# Tuning a nanobody against a ribonuclease P protein

The target was the protein component of ribonuclease P from Bacteriovoracales, part of the enzyme that trims precursor tRNAs.

Target sequence: MELNNSLKFNFPKNNRLLSAKDFSYLKEEALFVRSGLFLFFHKTSQKSDGKTRIGISISSKNCNAVKRNLLKRKIREFFRHSEFRDLNRDIVIVLNKRRFKSVEDSLLKIEADLNAGFKNISKS

Starting nanobody: EVQLVESGGGLVQPGGSLRLSCAASGVTGRIVEVGWFRQAPGKGREFVATHQTPRSLVRTNYADSVKGRFTISRDNAGNSVYLQMNSLRAEDTAVYYCLFTILPGSDLDDVYEYWGQGTQVTVSS

Folding the sequences together gives this model.
Amino acid sequence: MELNNSLKFNFPKNNRLLSAKDFSYLKEEALFVRSGLFLFFHKTSQKSDGKTRIGISISSKNCNAVKRNLLKRKIREFFRHSEFRDLNRDIVIVLNKRRFKSVEDSLLKIEADLNAGFKNISKS
Amino acid sequence: EVQLVESGGGLVQPGGSLRLSCAASGVTGRIVEVGWFRQAPGKGREFVATHQTPRSLVRTNYADSVKGRFTISRDNAGNSVYLQMNSLRAEDTAVYYCLFTILPGSDLDDVYEYWGQGTQVTVSS
Repeated sequence: MELNNSLKFNFPKNNRLLSAKDFSYLKEEALFVRSGLFLFFHKTSQKSDGKTRIGISISSKNCNAVKRNLLKRKIREFFRHSEFRDLNRDIVIVLNKRRFKSVEDSLLKIEADLNAGFKNISKS
Repeated sequence: EVQLVESGGGLVQPGGSLRLSCAASGVTGRIVEVGWFRQAPGKGREFVATHQTPRSLVRTNYADSVKGRFTISRDNAGNSVYLQMNSLRAEDTAVYYCLFTILPGSDLDDVYEYWGQGTQVTVSS
């Protein structure tokens, strides 16, 4: 049975870091990539199921809840439609506080900086 | 507070060598990455080299323009980073900055970049 079109481009649980244990795995000895607005911490997937799992960590200190959710949505939308869903990696994406000036500046650069960061990870 | 002090810059002839040092003090937390960047007159700051030790394994990256000539290293304590620059060329003339990327606690979104003051490298005959 084919899934409907919305499920083909979903952000399912097997592409997400969900638990505190998932995030703890990345807190120690992860590889680090800097790409403009974003910082990436990544390791070989703990589940080893061929999937990429992402978590997004944006501090409330950086922007209010509405803007933070907009940024998270933009990151998820990029990932859902990208070639990076099957890297066998666990990845936490973090906003680079020193490069973040405003939400408007971030919207202009989000796709380019994400693409460059994920490409770096795909080659590691 | 984290303080970075670069040293080792100077004037050198083409083909010469310099060794840059960067010492960090006041570091609390985990050093995620150290590196060197440079800025030539009229240009933006550009990547030179980075060094990480994930799982105690050394990983280094170099800009294509410096591969084979420059070597980044750290001391055993990890609070000093070095750049050995050999076979220097005029295009290596720039202010060189060290960068420490530090995670002070356990929250990954609380990562900070600290830059040194810069040290001038001039390659001229």

The site lay across the target's strands, which presented hydrophobic Leu31, Phe32, Leu39, Phe41, Val92 and Val94 alongside Arg34. Helices contributed further basic residues, including Lys27, Lys97 and Arg98.

All structures and outcomes here were computed, with none measured in an experiment. Residues are numbered sequentially along each chain, without an antibody numbering scheme, and every mutation was in the binder.

## Round 1: Glu33 and Leu108

With asparagine in place of Glu33 and aspartate in place of Leu108, the nanobody ranked far worse than the start. Glu33 had formed a salt bridge with target Arg34, while Leu108 in CDR3 had nestled among target Leu26, Lys27, Phe41 and Val92. The variant could not be placed reliably. A charge in that greasy patch was probably costly, though either mutation could have been responsible.

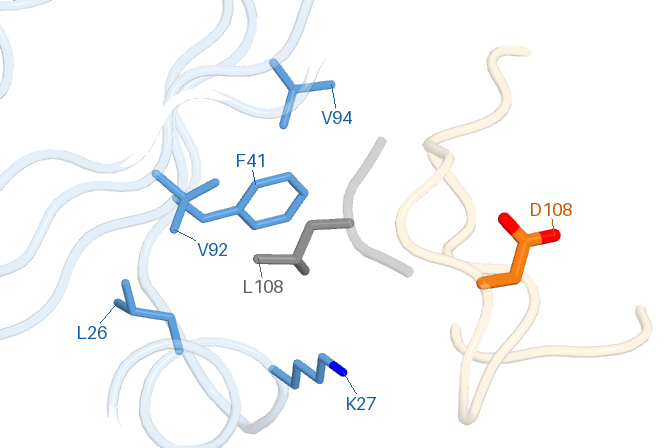
Aspartate in place of Leu108, overlaid on the earlier pose near target Leu26, Phe41 and Val92, with the old side chain gray, the new one orange and target residues blue. Throughout, dashed lines are the polar contacts of just the one model drawn; the text counts only contacts that most of the models share.

## Round 2: Leu57 and Tyr112

Isoleucine in place of Leu57 and glutamate in place of Tyr112 improved predicted binding, and both were carried forward. Tyr112 had hydrogen-bonded to target Lys97, whereas glutamate formed salt bridges with Lys97 and Arg98. Binder Asp110 lost its own bridge to Lys97, and binder Leu99 gained contact with target Arg34. Position 57 had no lasting contact either way, so charge pairing at 112 was the likelier cause, though it was never tested alone.

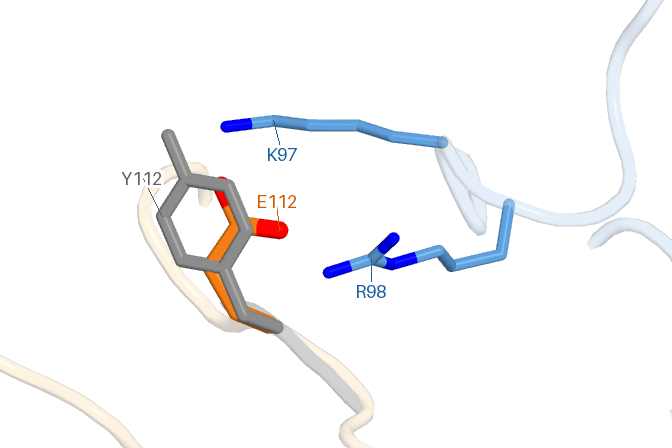
Glutamate in place of Tyr112, with target Lys97 and Arg98.

## Round 3: Thr101

Isoleucine in place of Thr101 left predicted binding about unchanged and was not kept. This CDR3 position still lay against target Phe32 but, lacking a hydroxyl, no longer hydrogen-bonded to Arg34. That bond appeared dispensable.

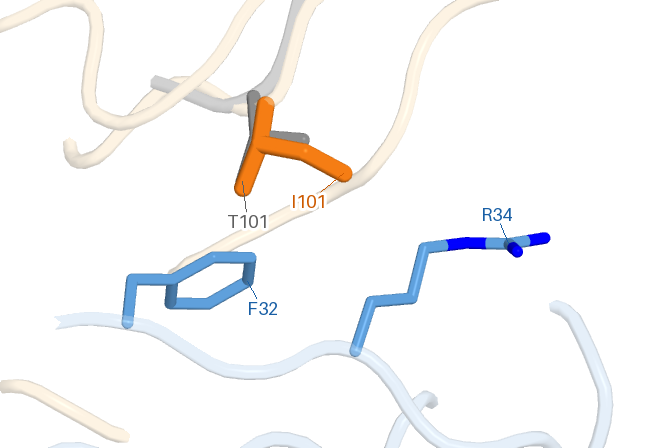
Isoleucine in place of Thr101, with target Phe32 and Arg34.

## Round 4: Pro54

Methionine in place of Pro54 made the modelled interaction weaker. The CDR2 proline had rested on target Leu31, while the longer methionine reached Lys27, Glu29, Ala30 and Phe41. Binder Val32 lost target Phe41, and binder Arg55 lost its backbone hydrogen bond to target Glu29. The new contacts apparently did not repay those displaced.

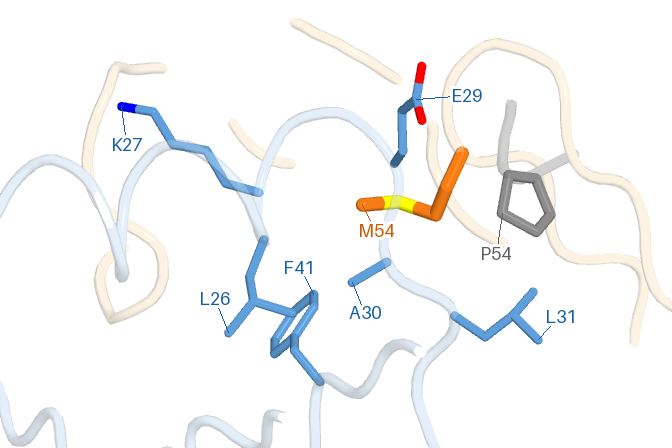
Methionine in place of Pro54 near target Lys27, Leu31 and Phe41, with the old binder overlaid on the new pose.

## Round 5: Pro54 and Arg55

Methionine in place of Pro54 together with glycine in place of Arg55 was predicted to be harmless, but did not displace the round 2 design. Methionine lay much as before, glycine only grazed the target, and binder Ser56 took up hydrogen bonding to target Glu29. Compared with round 4, glycine offset the methionine's cost, perhaps by letting the loop relax.

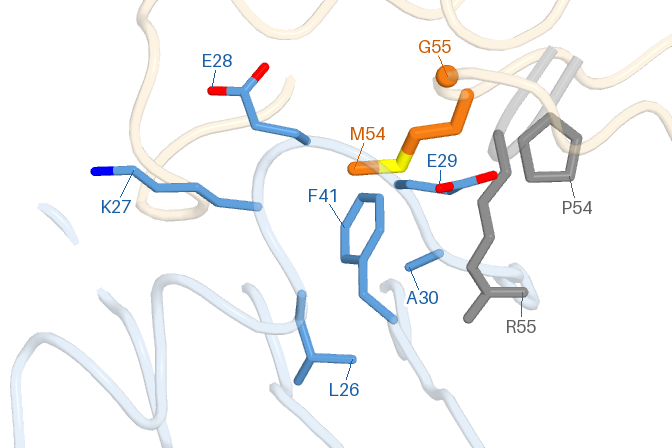
Methionine in place of Pro54 and glycine in place of Arg55 near target Glu28, Glu29 and Phe41, with the old binder overlaid on the new pose.

## Round 6: Pro54 and Thr101

Combining methionine in place of Pro54 with isoleucine in place of Thr101 reduced predicted binding. Methionine met target Ala30, Phe32 and Phe41, while isoleucine leaned on Arg34 without a hydrogen bond. As in both earlier methionine variants, binder Val32 lost target Phe41, suggesting competition for that surface.

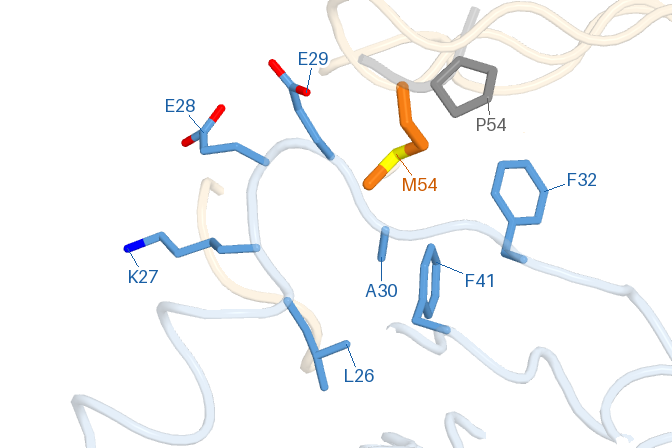
Methionine in place of Pro54 near target Ala30, Phe32 and Phe41, with the old binder overlaid on the new pose.

## Round 7: Asp110 and Val111

Glutamate in place of Asp110 and threonine in place of Val111 ranked about level with the best design so far and were not adopted. Either acid at 110 only brushed target Lys97. Threonine, branched like valine, kept the contacts with target Leu39 and Phe41, so preserving shape may have been enough.

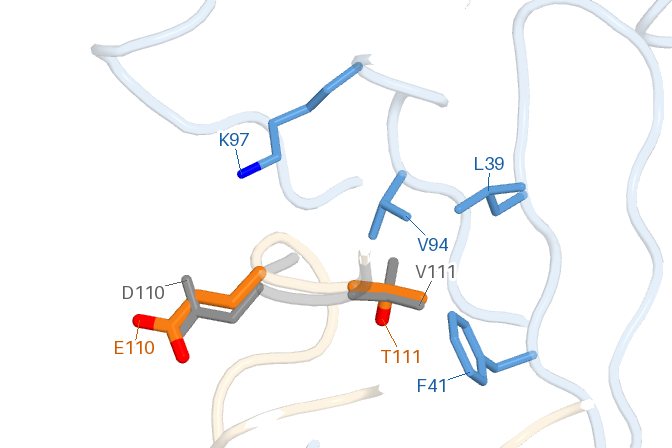
Glutamate in place of Asp110 and threonine in place of Val111, with target Leu39, Phe41 and Lys97.

## Round 8: Thr101 and Glu113

Glutamate in place of Thr101 plus tryptophan in place of Glu113 was predicted to be very harmful, and no dependable binding arrangement emerged. Glu113 had paired with target Arg34 and hydrogen-bonded to Asn96 and, through its backbone, Arg98. Tryptophan brought uncharged bulk to that polar spot, while glutamate at 101 would have put a charge beside target Phe32. Either could explain the loss.

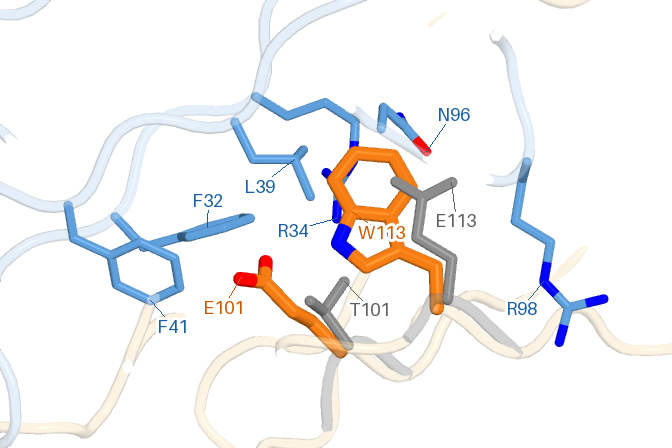
Glutamate in place of Thr101 and tryptophan in place of Glu113, overlaid on the earlier pose near target Phe32, Arg34, Asn96 and Arg98.

## Round 9: Val32 and Arg55

With proline in place of Val32 and lysine in place of Arg55, the modelled interaction got weaker. Val32 in CDR1 had touched target Phe32 and Phe41, but proline held no consistent contact. Lysine stayed against target Glu29 without the backbone hydrogen bond. Lost packing on the aromatic rings was a plausible cause, although the mutations were not separated.

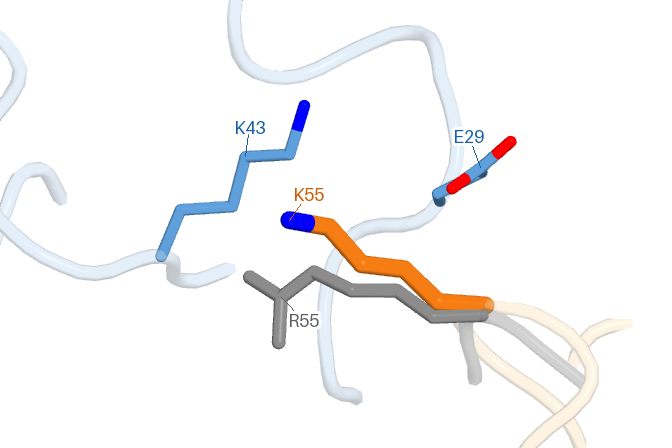
Lysine in place of Arg55, with target Glu29 and Lys43.

## Round 10: Gln52

Asparagine in place of Gln52 ranked worse. It kept the hydrogen bond to the backbone of target Phe32 but no longer packed against that residue, and CDR3 lost contacts with target Leu26, Arg34 and Leu39. Glutamine's extra methylene seemed to allow bonding and packing at once.

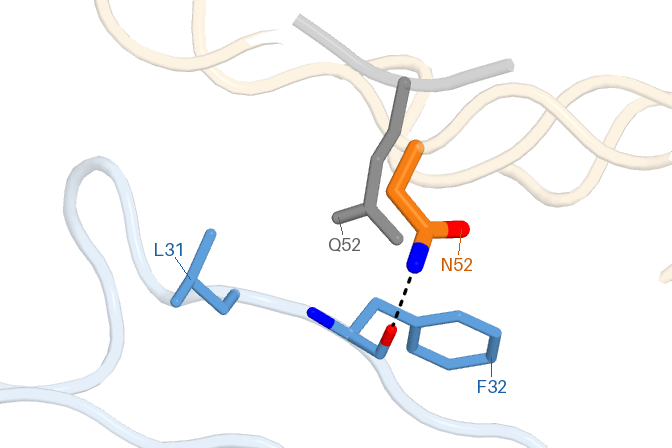
Asparagine in place of Gln52, with target Leu31 and Phe32.

## Round 11: Arg55

Glycine in place of Arg55, on its own, was predicted to be helpful and joined the best design so far. Arginine had lain against target Glu29 with a backbone hydrogen bond, whereas glycine hardly reached it, so contacts did not explain the gain. Arg55 had been near target Lys43 in the starting design, and glycine may have relieved charge repulsion or loop strain.

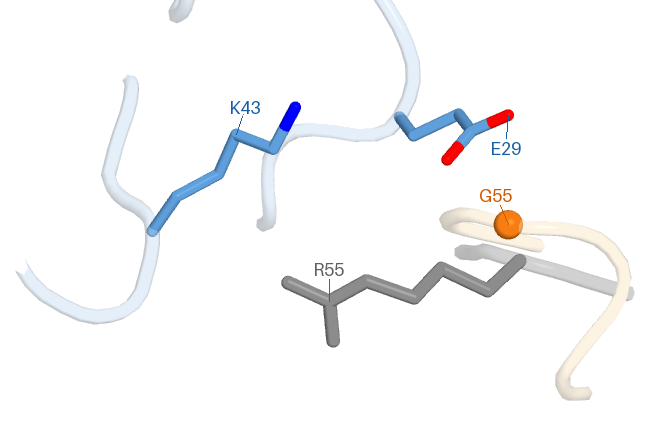
Glycine in place of Arg55, with target Glu29 and Lys43.

## Round 12: Leu108 and Asp109

Glycine in place of Leu108 and asparagine in place of Asp109 sharply reduced predicted binding. Position 108 lost its hydrophobic seat, and position 109 left target Ser57, Ser59, Val94 and Lys97 for Phe23. The nanobody shifted on the target. Together with round 1, this suggested that Leu108 was an anchor, although it was never changed alone.

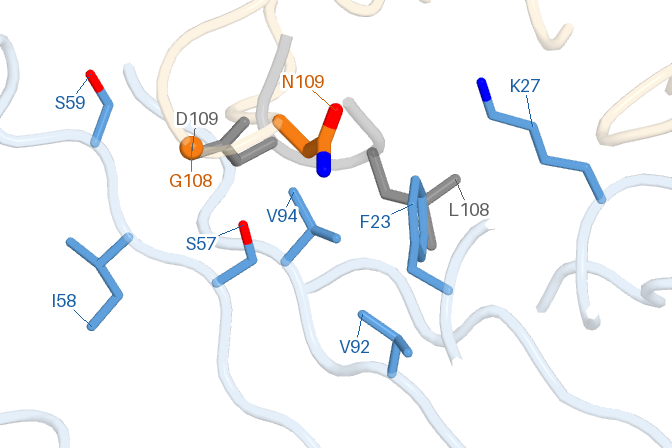
Glycine in place of Leu108 and asparagine in place of Asp109, with target Phe23, Lys27, Ser59 and Val92.

## Round 13: Leu99

Glycine in place of Leu99 weakened the modelled interaction. Leucine had rested against target Arg34, and glycine made no stable contact. Removing the side chain may also have loosened the base of CDR3.

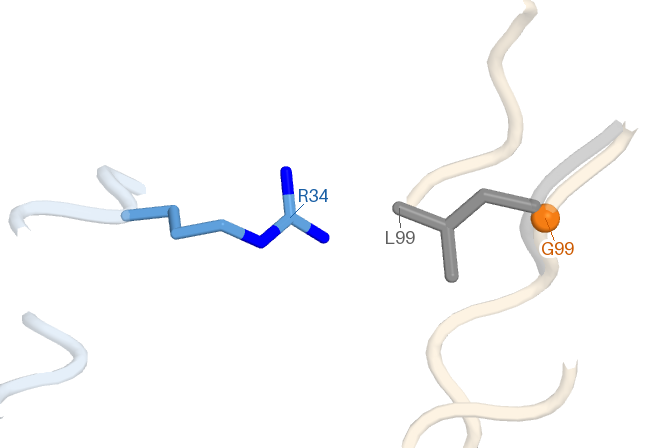
Glycine in place of Leu99, with target Arg34.

## Round 14: Thr101 and Asp109

With isoleucine in place of Thr101 and serine in place of Asp109, the modelled interaction got stronger, and both were kept. Isoleucine stayed on target Phe32. Serine gave up aspartate's hydrogen bonds but fitted against target Ser57, Ile58 and Ser59. Binder Val111 gained target Val94, while binder Glu33 lost its bridge to target Arg34. Since isoleucine alone had been neutral in an earlier background, the smaller serine, or the pairing, may have let CDR3 settle better.

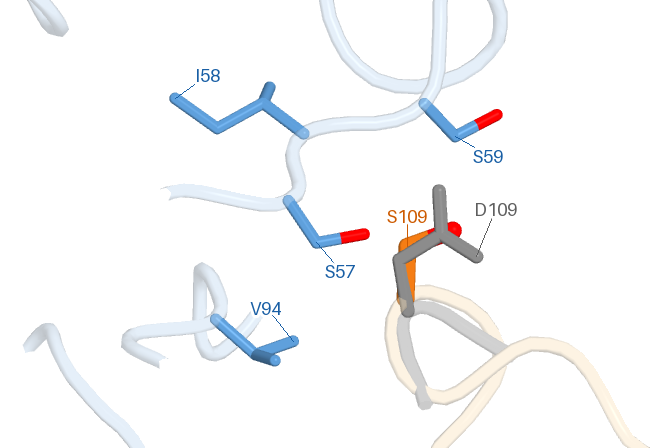
Serine in place of Asp109, with target Ser57, Ile58, Ser59 and Val94.

## Round 15: Leu99

Glutamine in place of Leu99 ranked worse than the best design so far. Both side chains only skimmed target Arg34, so contacts offered no explanation. A hydrophobic residue supporting CDR3 would fit both this result and the one with glycine.

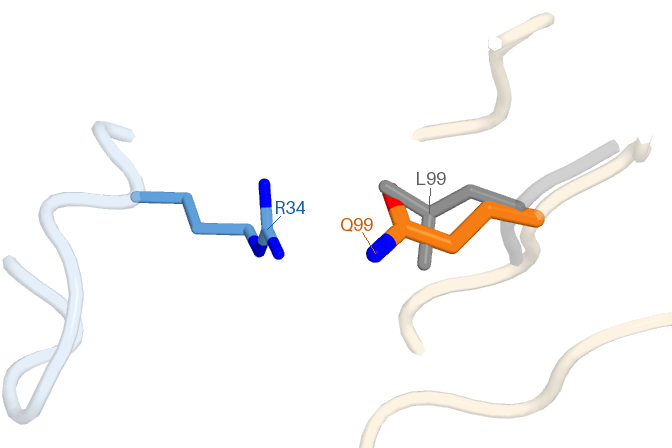
Glutamine in place of Leu99, with target Arg34.

## The final design

The round 14 design was the best overall and ranked far better than the start, with a confidently predicted interface. It carried Gly55, Ile57, Ile101, Ser109 and Glu112.

Final nanobody: EVQLVESGGGLVQPGGSLRLSCAASGVTGRIVEVGWFRQAPGKGREFVATHQTPGSIVRTNYADSVKGRFTISRDNAGNSVYLQMNSLRAEDTAVYYCLFIILPGSDLSDVEEYWGQGTQVTVSS

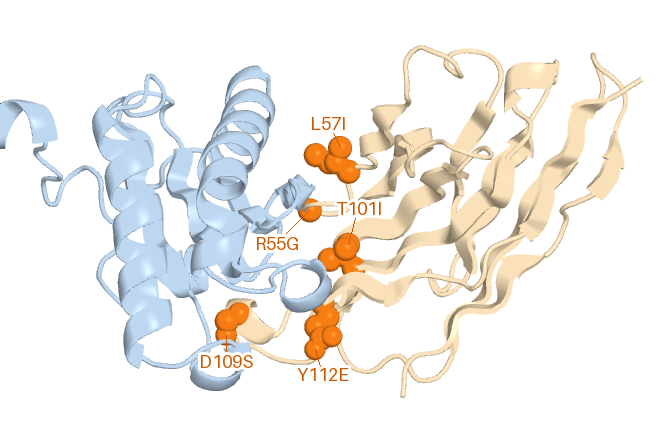
The final complex, with the target pale blue, the binder pale orange and side chains that differ from the start as orange spheres.

## What this target wants from a binder

The predictions favored hydrophobic cover for the target's strands: binder Leu108 on Phe41 and Val92, Val111 or a similar shape on Leu39 and Phe41, and Val32 on Phe32 and Phe41. Position 101 accepted threonine or isoleucine. Facing target Arg34, Lys97 and Arg98, they favored glutamates at binder positions 112 and 113.

They also preferred glutamine's reach at 52, compact proline at 54, leucine at 99, glycine over arginine at 55, and probably a small, neutral residue at 109. They argued against shortening Gln52 or making position 99 tiny or polar and, on the evidence of paired mutations, against proline at 32, aromatic bulk at 113, and a charged or absent side chain at 108.